Recognition of a Glycomyces peroxiredoxin by an antibody Fv

A lone proline stood out among the threonines, alanines and scattered acidic residues of one surface of the thioredoxin-dependent peroxiredoxin from Glycomyces. An antibody Fv was modelled against this site.

Target sequence: MDTGDTAPAFTLADETGTPRSLDELLESGPVVLFFYPQAMTPGCTAEACHFRDLAADFQAAGATPVGISTDTVDRQAAFAAKHSFGYPLLSDPEGKIAEAFDVRRKLGIVGTKRKTFVIGEGRTVLGAFKSELNMNAHADKALELLKSR

Starting Fv: VH: DVQLQESGPSLVKPSQTLSLTCSVTGDSITRNNWSWIRKFPGNRLEYMGYVDKNGKAHYNPSLKSRISITRDTSKNQYYLDLNSVTTEDTATYYCANLGRGYWGQGTLVTVSA VL: DIVLTQSPATLSVTPGNSVSLSCRASQSVEQFLHWYQQKSHESPRLLIKFKSTLVSGIPSRFSGSGSGTDFTLSINSVETEDFGMYFCQQSFSKTYTFGGGTKLEIK

Predicted structure:
Amino acid sequence: MDTGDTAPAFTLADETGTPRSLDELLESGPVVLFFYPQAMTPGCTAEACHFRDLAADFQAAGATPVGISTDTVDRQAAFAAKHSFGYPLLSDPEGKIAEAFDVRRKLGIVGTKRKTFVIGEGRTVLGAFKSELNMNAHADKALELLKSR
Amino acid sequence: DVQLQESGPSLVKPSQTLSLTCSVTGDSITRNNWSWIRKFPGNRLEYMGYVDKNGKAHYNPSLKSRISITRDTSKNQYYLDLNSVTTEDTATYYCANLGRGYWGQGTLVTVSA
Amino acid sequence: DIVLTQSPATLSVTPGNSVSLSCRASQSVEQFLHWYQQKSHESPRLLIKFKSTLVSGIPSRFSGSGSGTDFTLSINSVETEDFGMYFCQQSFSKTYTFGGGTKLEIK
């Protein structure tokens, strides 16, 4: 899944149990969909908090950050409650959406690769970024792309 | 230990507005979505609508012309207003958080002249 | 609206026996199918969410299964406190709907 591809449609529950579809989320502008391996871990916490801390910048760019992992709704809810992210956390417990985005880890390893997609109108992928070591790069590069448009 | 409690009149005259309050304790209403559901005589449940954590209301289209759901975050309460009621609106009204499975005890509202 | 059809309307069972309750959707609801219990004079109680996820605090004799349009609530070894009404509910569409219910009663 790379720049120029069409992202798959999906509907997943967010941390409140509410169904959220990618097409519905796109009605408010670009979506910055960031996959993280596991809620409540230090790396995922740092990444998700950085997206939260940049909320005003994403709002000014007309974009919505959206987190996604294979955690259950209850785990995503606990994660959101602890850190007050302010954006949706989607639950993909069977890993089907991670597989559709080609971010599923291989050989029976649980969780997803750390990767971020900027998705625009018509589910067009505007950019894709991966970094396992730089937790700030995902939000920073997504925002840089959005500002360059 | 989240609790929801409905309050309001048990009797409403036709053509009037049915107004109910849900008081929430044990959680902030800004952290979740909060619904109104009613149960008619004969055990039929109807979803009426909800207010989301940002304060935006979402309604069952069958009620959209008559329904208003609002909230007061300082009181940790949310409200149902149903306009122009008829005897067909007689039901037990519940406030609920459907995603977590929390429900109030329900309040019977009878619409009668 | 998505119509949820529950069957049977009434199910009589002797405590200790196992039962299965059916819910059929008029179109696919994917995983967004939930099960509630409502006893006389009580509020609905969520048992199963997202077709098969047991809610914390619900006894393990309850289980959910199914796919897309056909869903089943199973109660292994029914206990006397299990009698009452059971409803399925879908949250896939923007207008949530409930099934008509199955009454579980003592035989």
């Amino acid at each position: 899944m790379d720049t120029g591809d069409t992202a798959p449609a999906f509907t997943l529950a967010d941390e409140t149990g509410t169904p959220r579809s990618l097409d519905e989320l796109l009605e408010s502008g670009p979506v910055v969909l960031f996959f993280y391996p596991q809620a409540m871990t230090p790396g995922c916490t740092a990444e998700a908090c950085h997206f939260r801390d940049l909320a005003a910048d994403f709002q000014a760019a007309g974009a919505t950050p959206v987190g996604i992992s294979t955690d259950t709704v209850d785990r995503q809810a606990a994660f959101a409650a602890k850190h007050s992210f302010g954006y949706p956390l989607l639950s993909d417990p069977e890993g089907k959406i991670a597989e559709a985005f080609d971010v599923r880890r291989k050989l029976g390893i649980v969780g997803t690769k750390r990767k971020t997609f900027v998705i625009g109108e018509g589910r067009t992928v505007l950019g894709a970024f991966k970094s396992e070591l730089n937790m700030n790069a995902h939000a920073d590069k997504a925002l840089e792309l959005l500002k360059s448009r | 230990d989240v609790q929801l409690q409905e309050s309001g009149p048990s009797l409403v005259k036709p053509s009037q507005t049915l107004s109910l309050t849900c008081s929430v304790t044990g959680d902030s209403i800004t952290r979740n979505n909060w619904s109104w559901i009613r149960k008619f005589p004969g055990n039929r449940l109807e979803y009426m609508g909800y207010v989301d954590k940002n304060g935006k209301a979402h309604y069952n289209p069958s009620l959209k012309s008559r329904i208003s759901i609002t909230r007061d975050t300082s009181k940790n309460q949310y409200y149902l207003d149903l306009n122009s009621v008829t005897t067909e609106d007689t039901a037990t009204y519940y406030c609920a958080n459907l995603g977590r499975g929390y429900w109030g005890q329900g309040t019977l509202v009878t619409v009668s002249a | 609206d998505i119509v949820l059809t529950q069957s049977p309307a009434t199910l009589s069972v002797t405590p200790g026996n196992s039962v299965s309750l059916s819910c059929r959707a008029s179109q696919s609801v994917e995983q967004f199918l939930h099960w509630y219990q409502q006893k006389s004079h009580e509020s609905p109680r969520l048992l199963i969410k997202f077709k098969s996820t047991l809610v914390s605090g619900i006894p393990s004799r309850f289980s959910g299964s199914g796919s897309g349009t056909d869903f089943t609530l199973s109660i292994n070894s029914v206990e006397t406190e299990d009698f009452g009404m059971y409803f399925c509910q879908q949250s896939f569409s923007k207008t949530y709907t409930f099934g008509g219910g199955t009454k579980l009663e003592i035989k």

All structures and changes in binding were computed, and none was checked by experiment. Each mutant was made from the template, meaning the best design so far. Numbering is sequential along each chain. Antibody residues are marked VH or VL, and unmarked numbered residues belong to the target.

1. VH Asn33→His in CDR-H1 was paired with VL Lys49→Arg in the framework. The asparagine had hydrogen-bonded to Thr18, and the lysine had formed a salt bridge with Asp74. Were both adopted, the target was predicted to be held about equally tightly, so the template stayed. Histidine bonded to Thr16 and Thr18, arginine kept the bridge, and VL Gln31 gained a hydrogen bond to the Thr11 backbone. The extra bonds apparently added little.

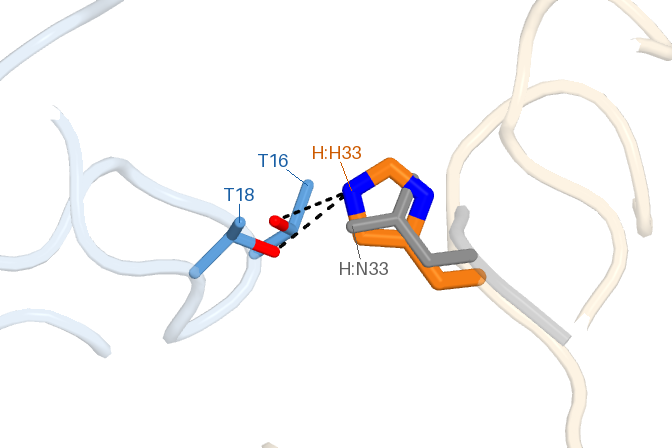
VH Asn33→His beside Thr16 and Thr18, with the old side chain gray, the new one orange and target residues blue. The close-ups each come from a single predicted structure, whose polar contacts are dashed; a bond that most other predictions lack is treated as absent in the text.

2. VH Asn33→His alone replaced the same partner of Thr18. The mutant's predicted binding paralleled that of the template, which was retained. Histidine kept the hydrogen bond and rested against Thr18, suggesting that either polar side chain could serve.

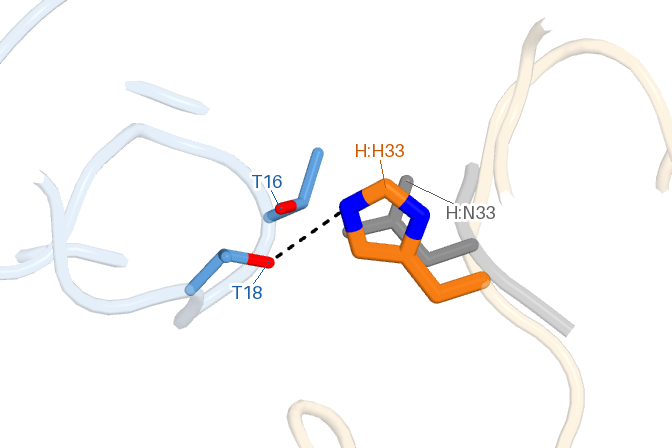
VH Asn33→His with Thr16 and Thr18.

3. VH Tyr50→Phe removed a hydroxyl from a CDR-H2 residue that grazed Thr18. The computed affinity roughly equalled the template's, and the mutation was set aside. Phenylalanine made no lasting contact, so the original touch probably mattered little.

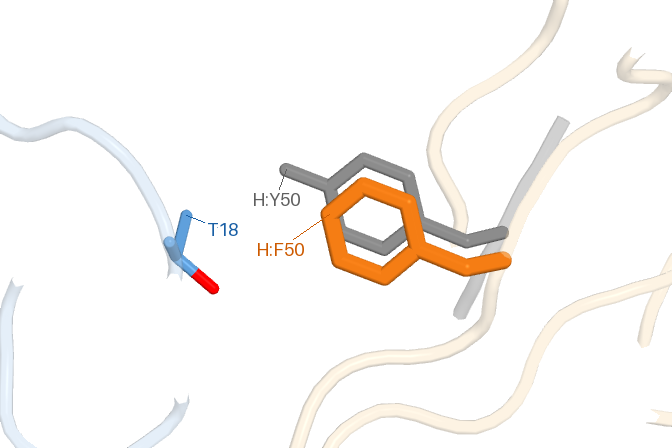
VH Tyr50→Phe near Thr18.

4. VL Lys51→Ala shortened a CDR-L2 side chain in marginal contact with Glu94. With this substitution, the target was expected to be held more weakly. Alanine made no persistent contact, and attraction between opposite charges may have been lost.

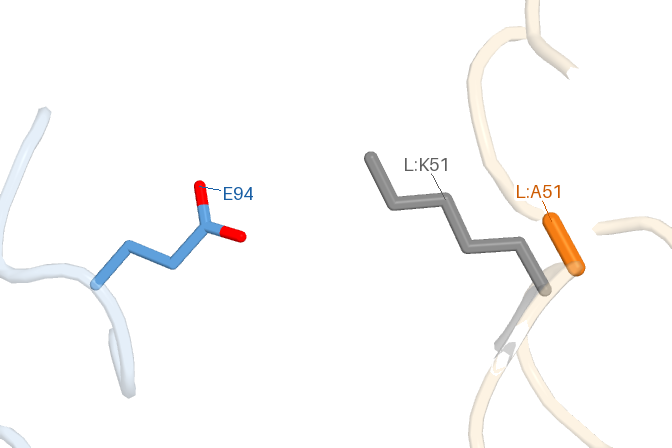
VL Lys51→Ala near Glu94.

5. VL Phe32→Gln accompanied VL Lys51→Asn. The CDR-L1 phenylalanine had lain against Thr11, Leu12, Ala13 and Pro19, while the lysine brushed Glu94. In predicted binding, the mutant fell far below the template. It could not be placed reliably on the target. Loss of the ring's packing was a plausible cause, although the two mutations were not separated.

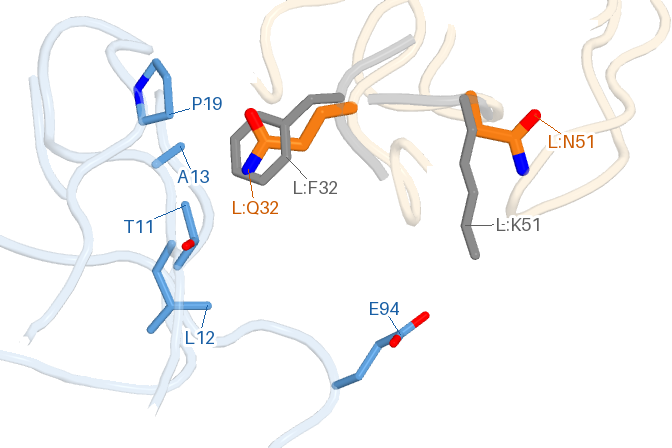
VL Phe32→Gln and VL Lys51→Asn, overlaid on the template's pose, with Thr11, Leu12, Ala13, Pro19 and Glu94.

6. VL Phe32→Ala alone removed the ring from those strand residues. The modelled affinity trailed the template's by a wide margin. No dependable binding orientation emerged, suggesting that a methyl group could not cover this largely nonpolar patch.

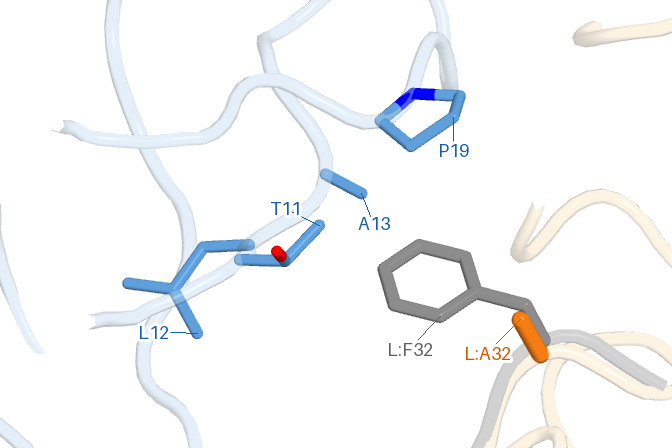
VL Phe32→Ala, overlaid on the template's pose, with Thr11, Leu12, Ala13 and Pro19.

7. VH Asn33→Gly removed the side chain bonded to Thr18, while VL Phe32→Tyr added a hydroxyl to the ring on the Pro19 patch. Were both adopted, a far weaker hold was predicted. The geometry of the complex became uncertain. A lost hydrogen bond, a poorly accommodated hydroxyl or both could have been responsible.

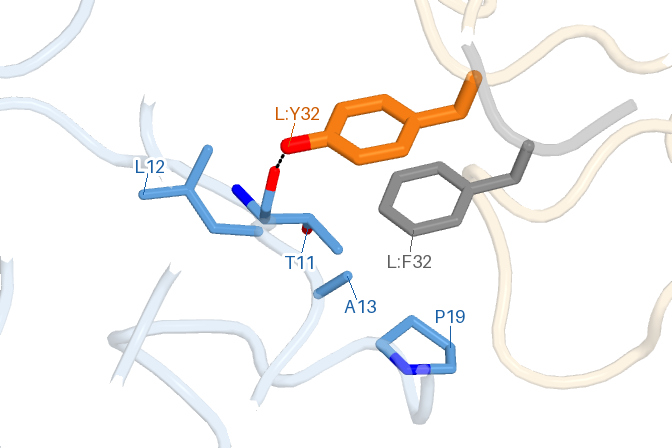
VL Phe32→Tyr with Thr11, Leu12, Ala13 and Pro19.

8. VH Asp52→Asn, at a CDR-H2 position without stable target contact, was combined with VL Lys51→Ala, near Glu94. The mutant's computed binding underperformed the template's. Neither new residue engaged the target, although VL Lys94 gained a salt bridge to Glu24. The alanine, already unfavorable alone, may have accounted for the decline.

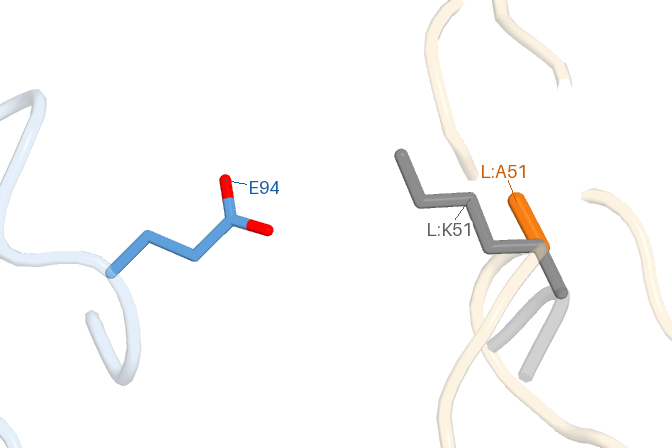
VL Lys51→Ala with Glu94.

9. VL Phe32→Trp enlarged the ring lying on Thr11, Leu12, Ala13 and Pro19. The predicted affinity lagged far behind the template's. No trustworthy arrangement of the complex was found. Taken with the alanine result, this suggested that the patch required a particular size and shape, beyond aromatic character.

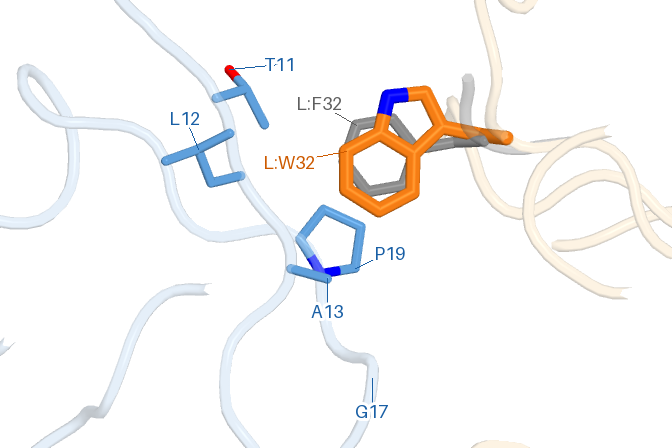
VL Phe32→Trp with Thr11, Leu12, Ala13, Gly17 and Pro19.

10. VL Phe50→Leu in CDR-L2 came with VL Lys94→Arg in CDR-L3. The phenylalanine had contacted Ala13 and Val73, and the lysine had just reached Glu24. With both in place, the target was expected to be held more weakly. Leucine kept Ala13 but lost Val73, while arginine formed a salt bridge with Glu24. The lost packing may have outweighed the new ion pair, but neither mutation was tested alone.

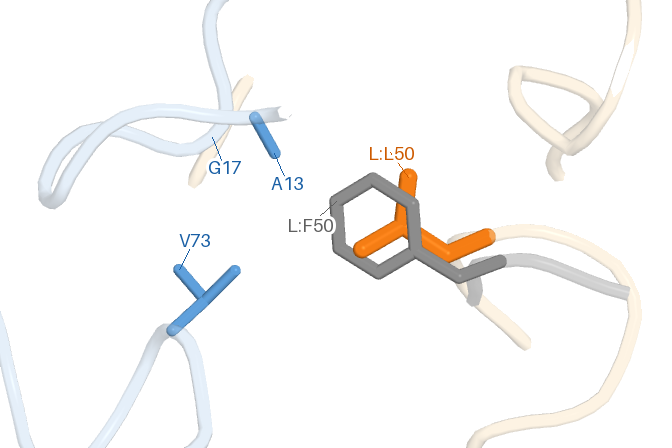
VL Phe50→Leu with Ala13, Gly17 and Val73.

11. VH Asn33→Met exchanged the amide bonded to Thr18 for a longer, nonpolar side chain. The mutant's predicted binding fell far short of the template's. Methionine leaned on Thr18 without a hydrogen bond. Since histidine had kept that bond and been tolerated, polar recognition seemed important here.

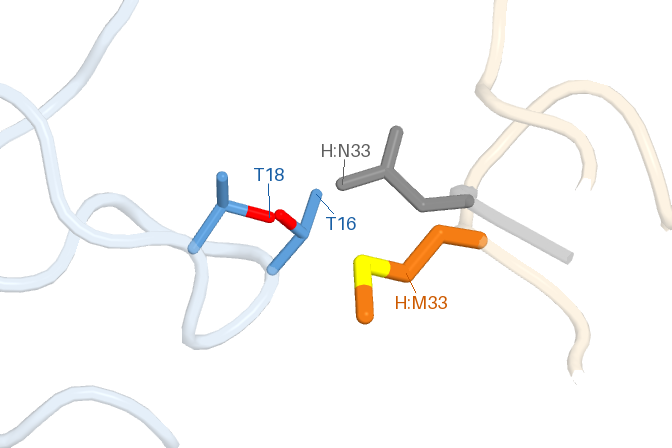
VH Asn33→Met with Thr16 and Thr18.

12. VH Arg31→His altered a CDR-H1 residue that skimmed Thr16 and Ala81. The computed affinity exceeded the template's, and this mutant became the template. Histidine made only glancing contact with Thr16, so the contacts did not explain the gain.

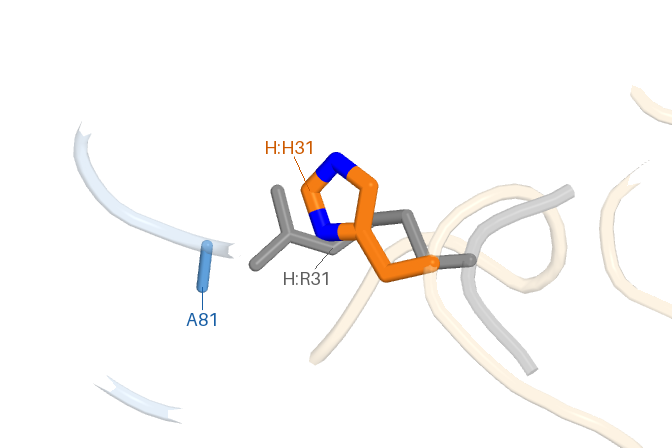
VH Arg31→His near Ala81.

13. VH Arg100→Phe in CDR-H3 was joined by VL Tyr96→Lys in CDR-L3. The arginine had formed a salt bridge with Asp74, and the tyrosine had lightly touched Thr18 and Pro19. With both adopted, a tighter hold was predicted, and the pair entered the template. Phenylalanine lay against Thr16 and the helical residues Val73, Asp74 and Ala77, while the new lysine had no steady partner. VH Asn32 lost its packing against Thr16, and VL Lys51 lost a salt bridge to Glu94. Burial of the helix surface may have repaid the losses, although neither mutation could be credited separately.

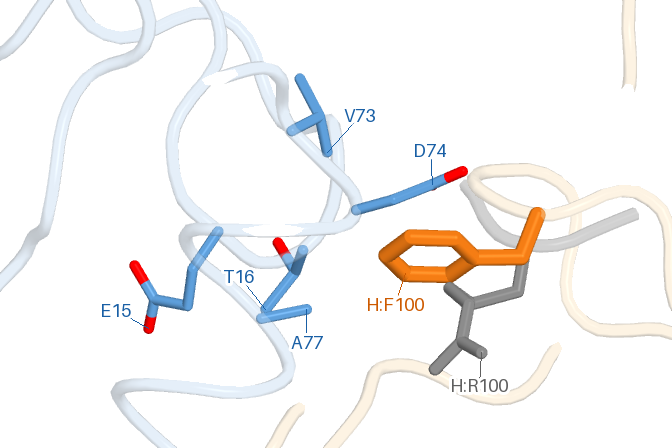
VH Arg100→Phe with Glu15, Thr16, Val73, Asp74 and Ala77.

14. VL Val55→Ala trimmed a CDR-L2 residue with no sustained target contact. The mutant's modelled binding paralleled the template's, and valine was retained. Alanine likewise stayed clear of the target, which probably explained the indifference.

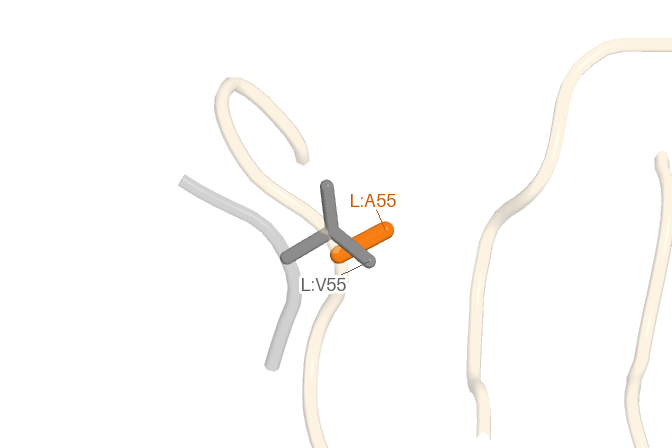
VL Val55→Ala, with no target residue near enough to be drawn.

15. VH Lys53→Tyr replaced a CDR-H2 residue that formed a salt bridge with Glu15 and rested on Thr16. The predicted affinity trailed the template's. Tyrosine preserved the Thr16 packing and hydrogen-bonded to Arg20, but this apparently did not make up for the lost charge pair.

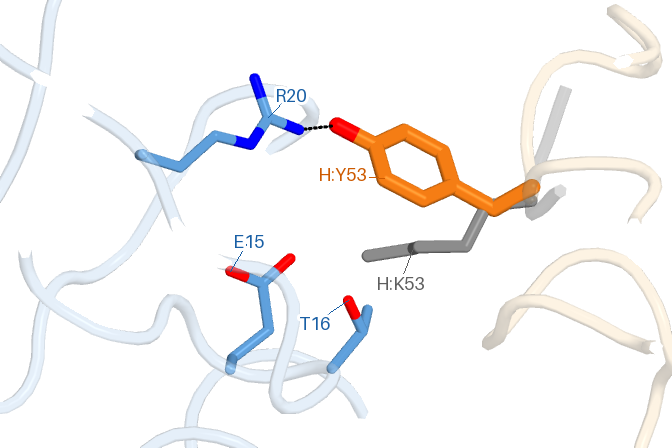
VH Lys53→Tyr with Glu15, Thr16 and Arg20.

16. VL Ser91→Phe put a ring in CDR-L3 where serine had scarcely reached Pro19. Were it adopted, the target was expected to be held more weakly. Phenylalanine did settle against Pro19, so the contacts left the loss unexplained, though crowding was one possibility.

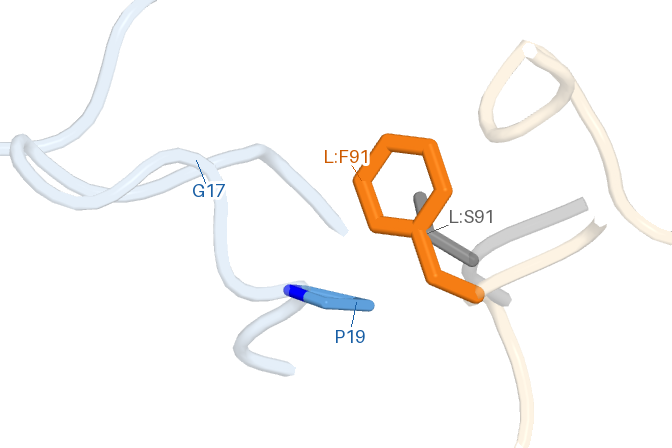
VL Ser91→Phe with Gly17 and Pro19.

17. VH Gly99→Val added a branched side chain in CDR-H3, where glycine had brushed Thr16. The mutant's predicted binding outperformed the template's, and the mutation was kept. Valine fitted against Thr16 and Gly17, and VH Asn33 gained packing against Thr16 as VH Phe100 gave it up. The valine probably filled space left open by glycine.

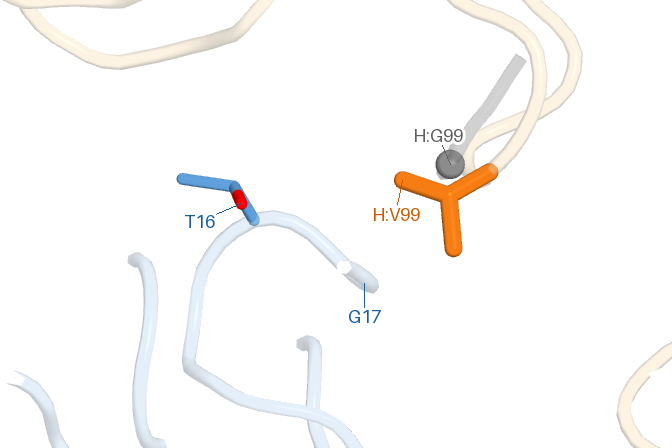
VH Gly99→Val with Thr16 and Gly17.

The best design overall carried VH Arg31→His, VH Gly99→Val, VH Arg100→Phe and VL Tyr96→Lys. It was predicted to bind far better than the starting Fv, and its interface was modelled with confidence.

Final Fv: VH: DVQLQESGPSLVKPSQTLSLTCSVTGDSITHNNWSWIRKFPGNRLEYMGYVDKNGKAHYNPSLKSRISITRDTSKNQYYLDLNSVTTEDTATYYCANLVFGYWGQGTLVTVSA VL: DIVLTQSPATLSVTPGNSVSLSCRASQSVEQFLHWYQQKSHESPRLLIKFKSTLVSGIPSRFSGSGSGTDFTLSINSVETEDFGMYFCQQSFSKTKTFGGGTKLEIK

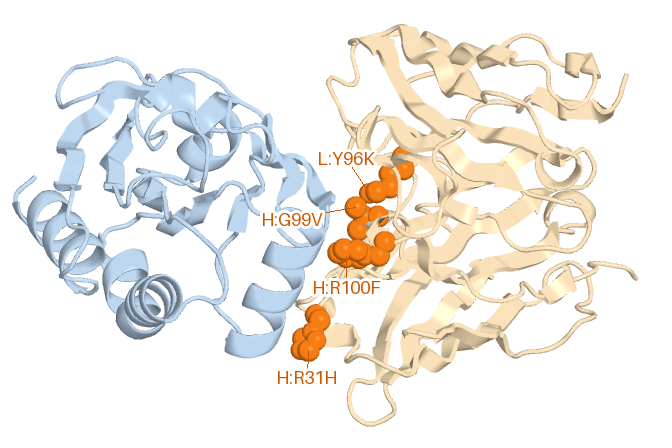
The final complex, with the target pale blue, the Fv pale orange and side chains that differ from the start as orange spheres.

On the target's strands, the predictions favored phenylalanine at VL 32 over Thr11, Leu12, Ala13 and Pro19, with VL Gln31 bonded to the backbone alongside. They also favored a hydrogen-bonding residue, asparagine or histidine, at VH 33 beside Thr18, and a compact valine at VH 99 against Thr16 and Gly17. Toward the helical surface, the preferred design had VL Phe50 spanning Ala13 and Val73 and VH Phe100 against Asp74 and Ala77, both judged only from paired mutations, with VH His31 resting on Ala81. Positive side chains met the acids: lysine at VH 53 for Glu15, and lysine or arginine at VL 49 for Asp74.

The predictions argued most strongly against shrinking or enlarging VL Phe32 and against nonpolar methionine at VH 33. They also disfavored trading away the lysine at VH 53 or VL 51, and placing a bulky ring at VL 91.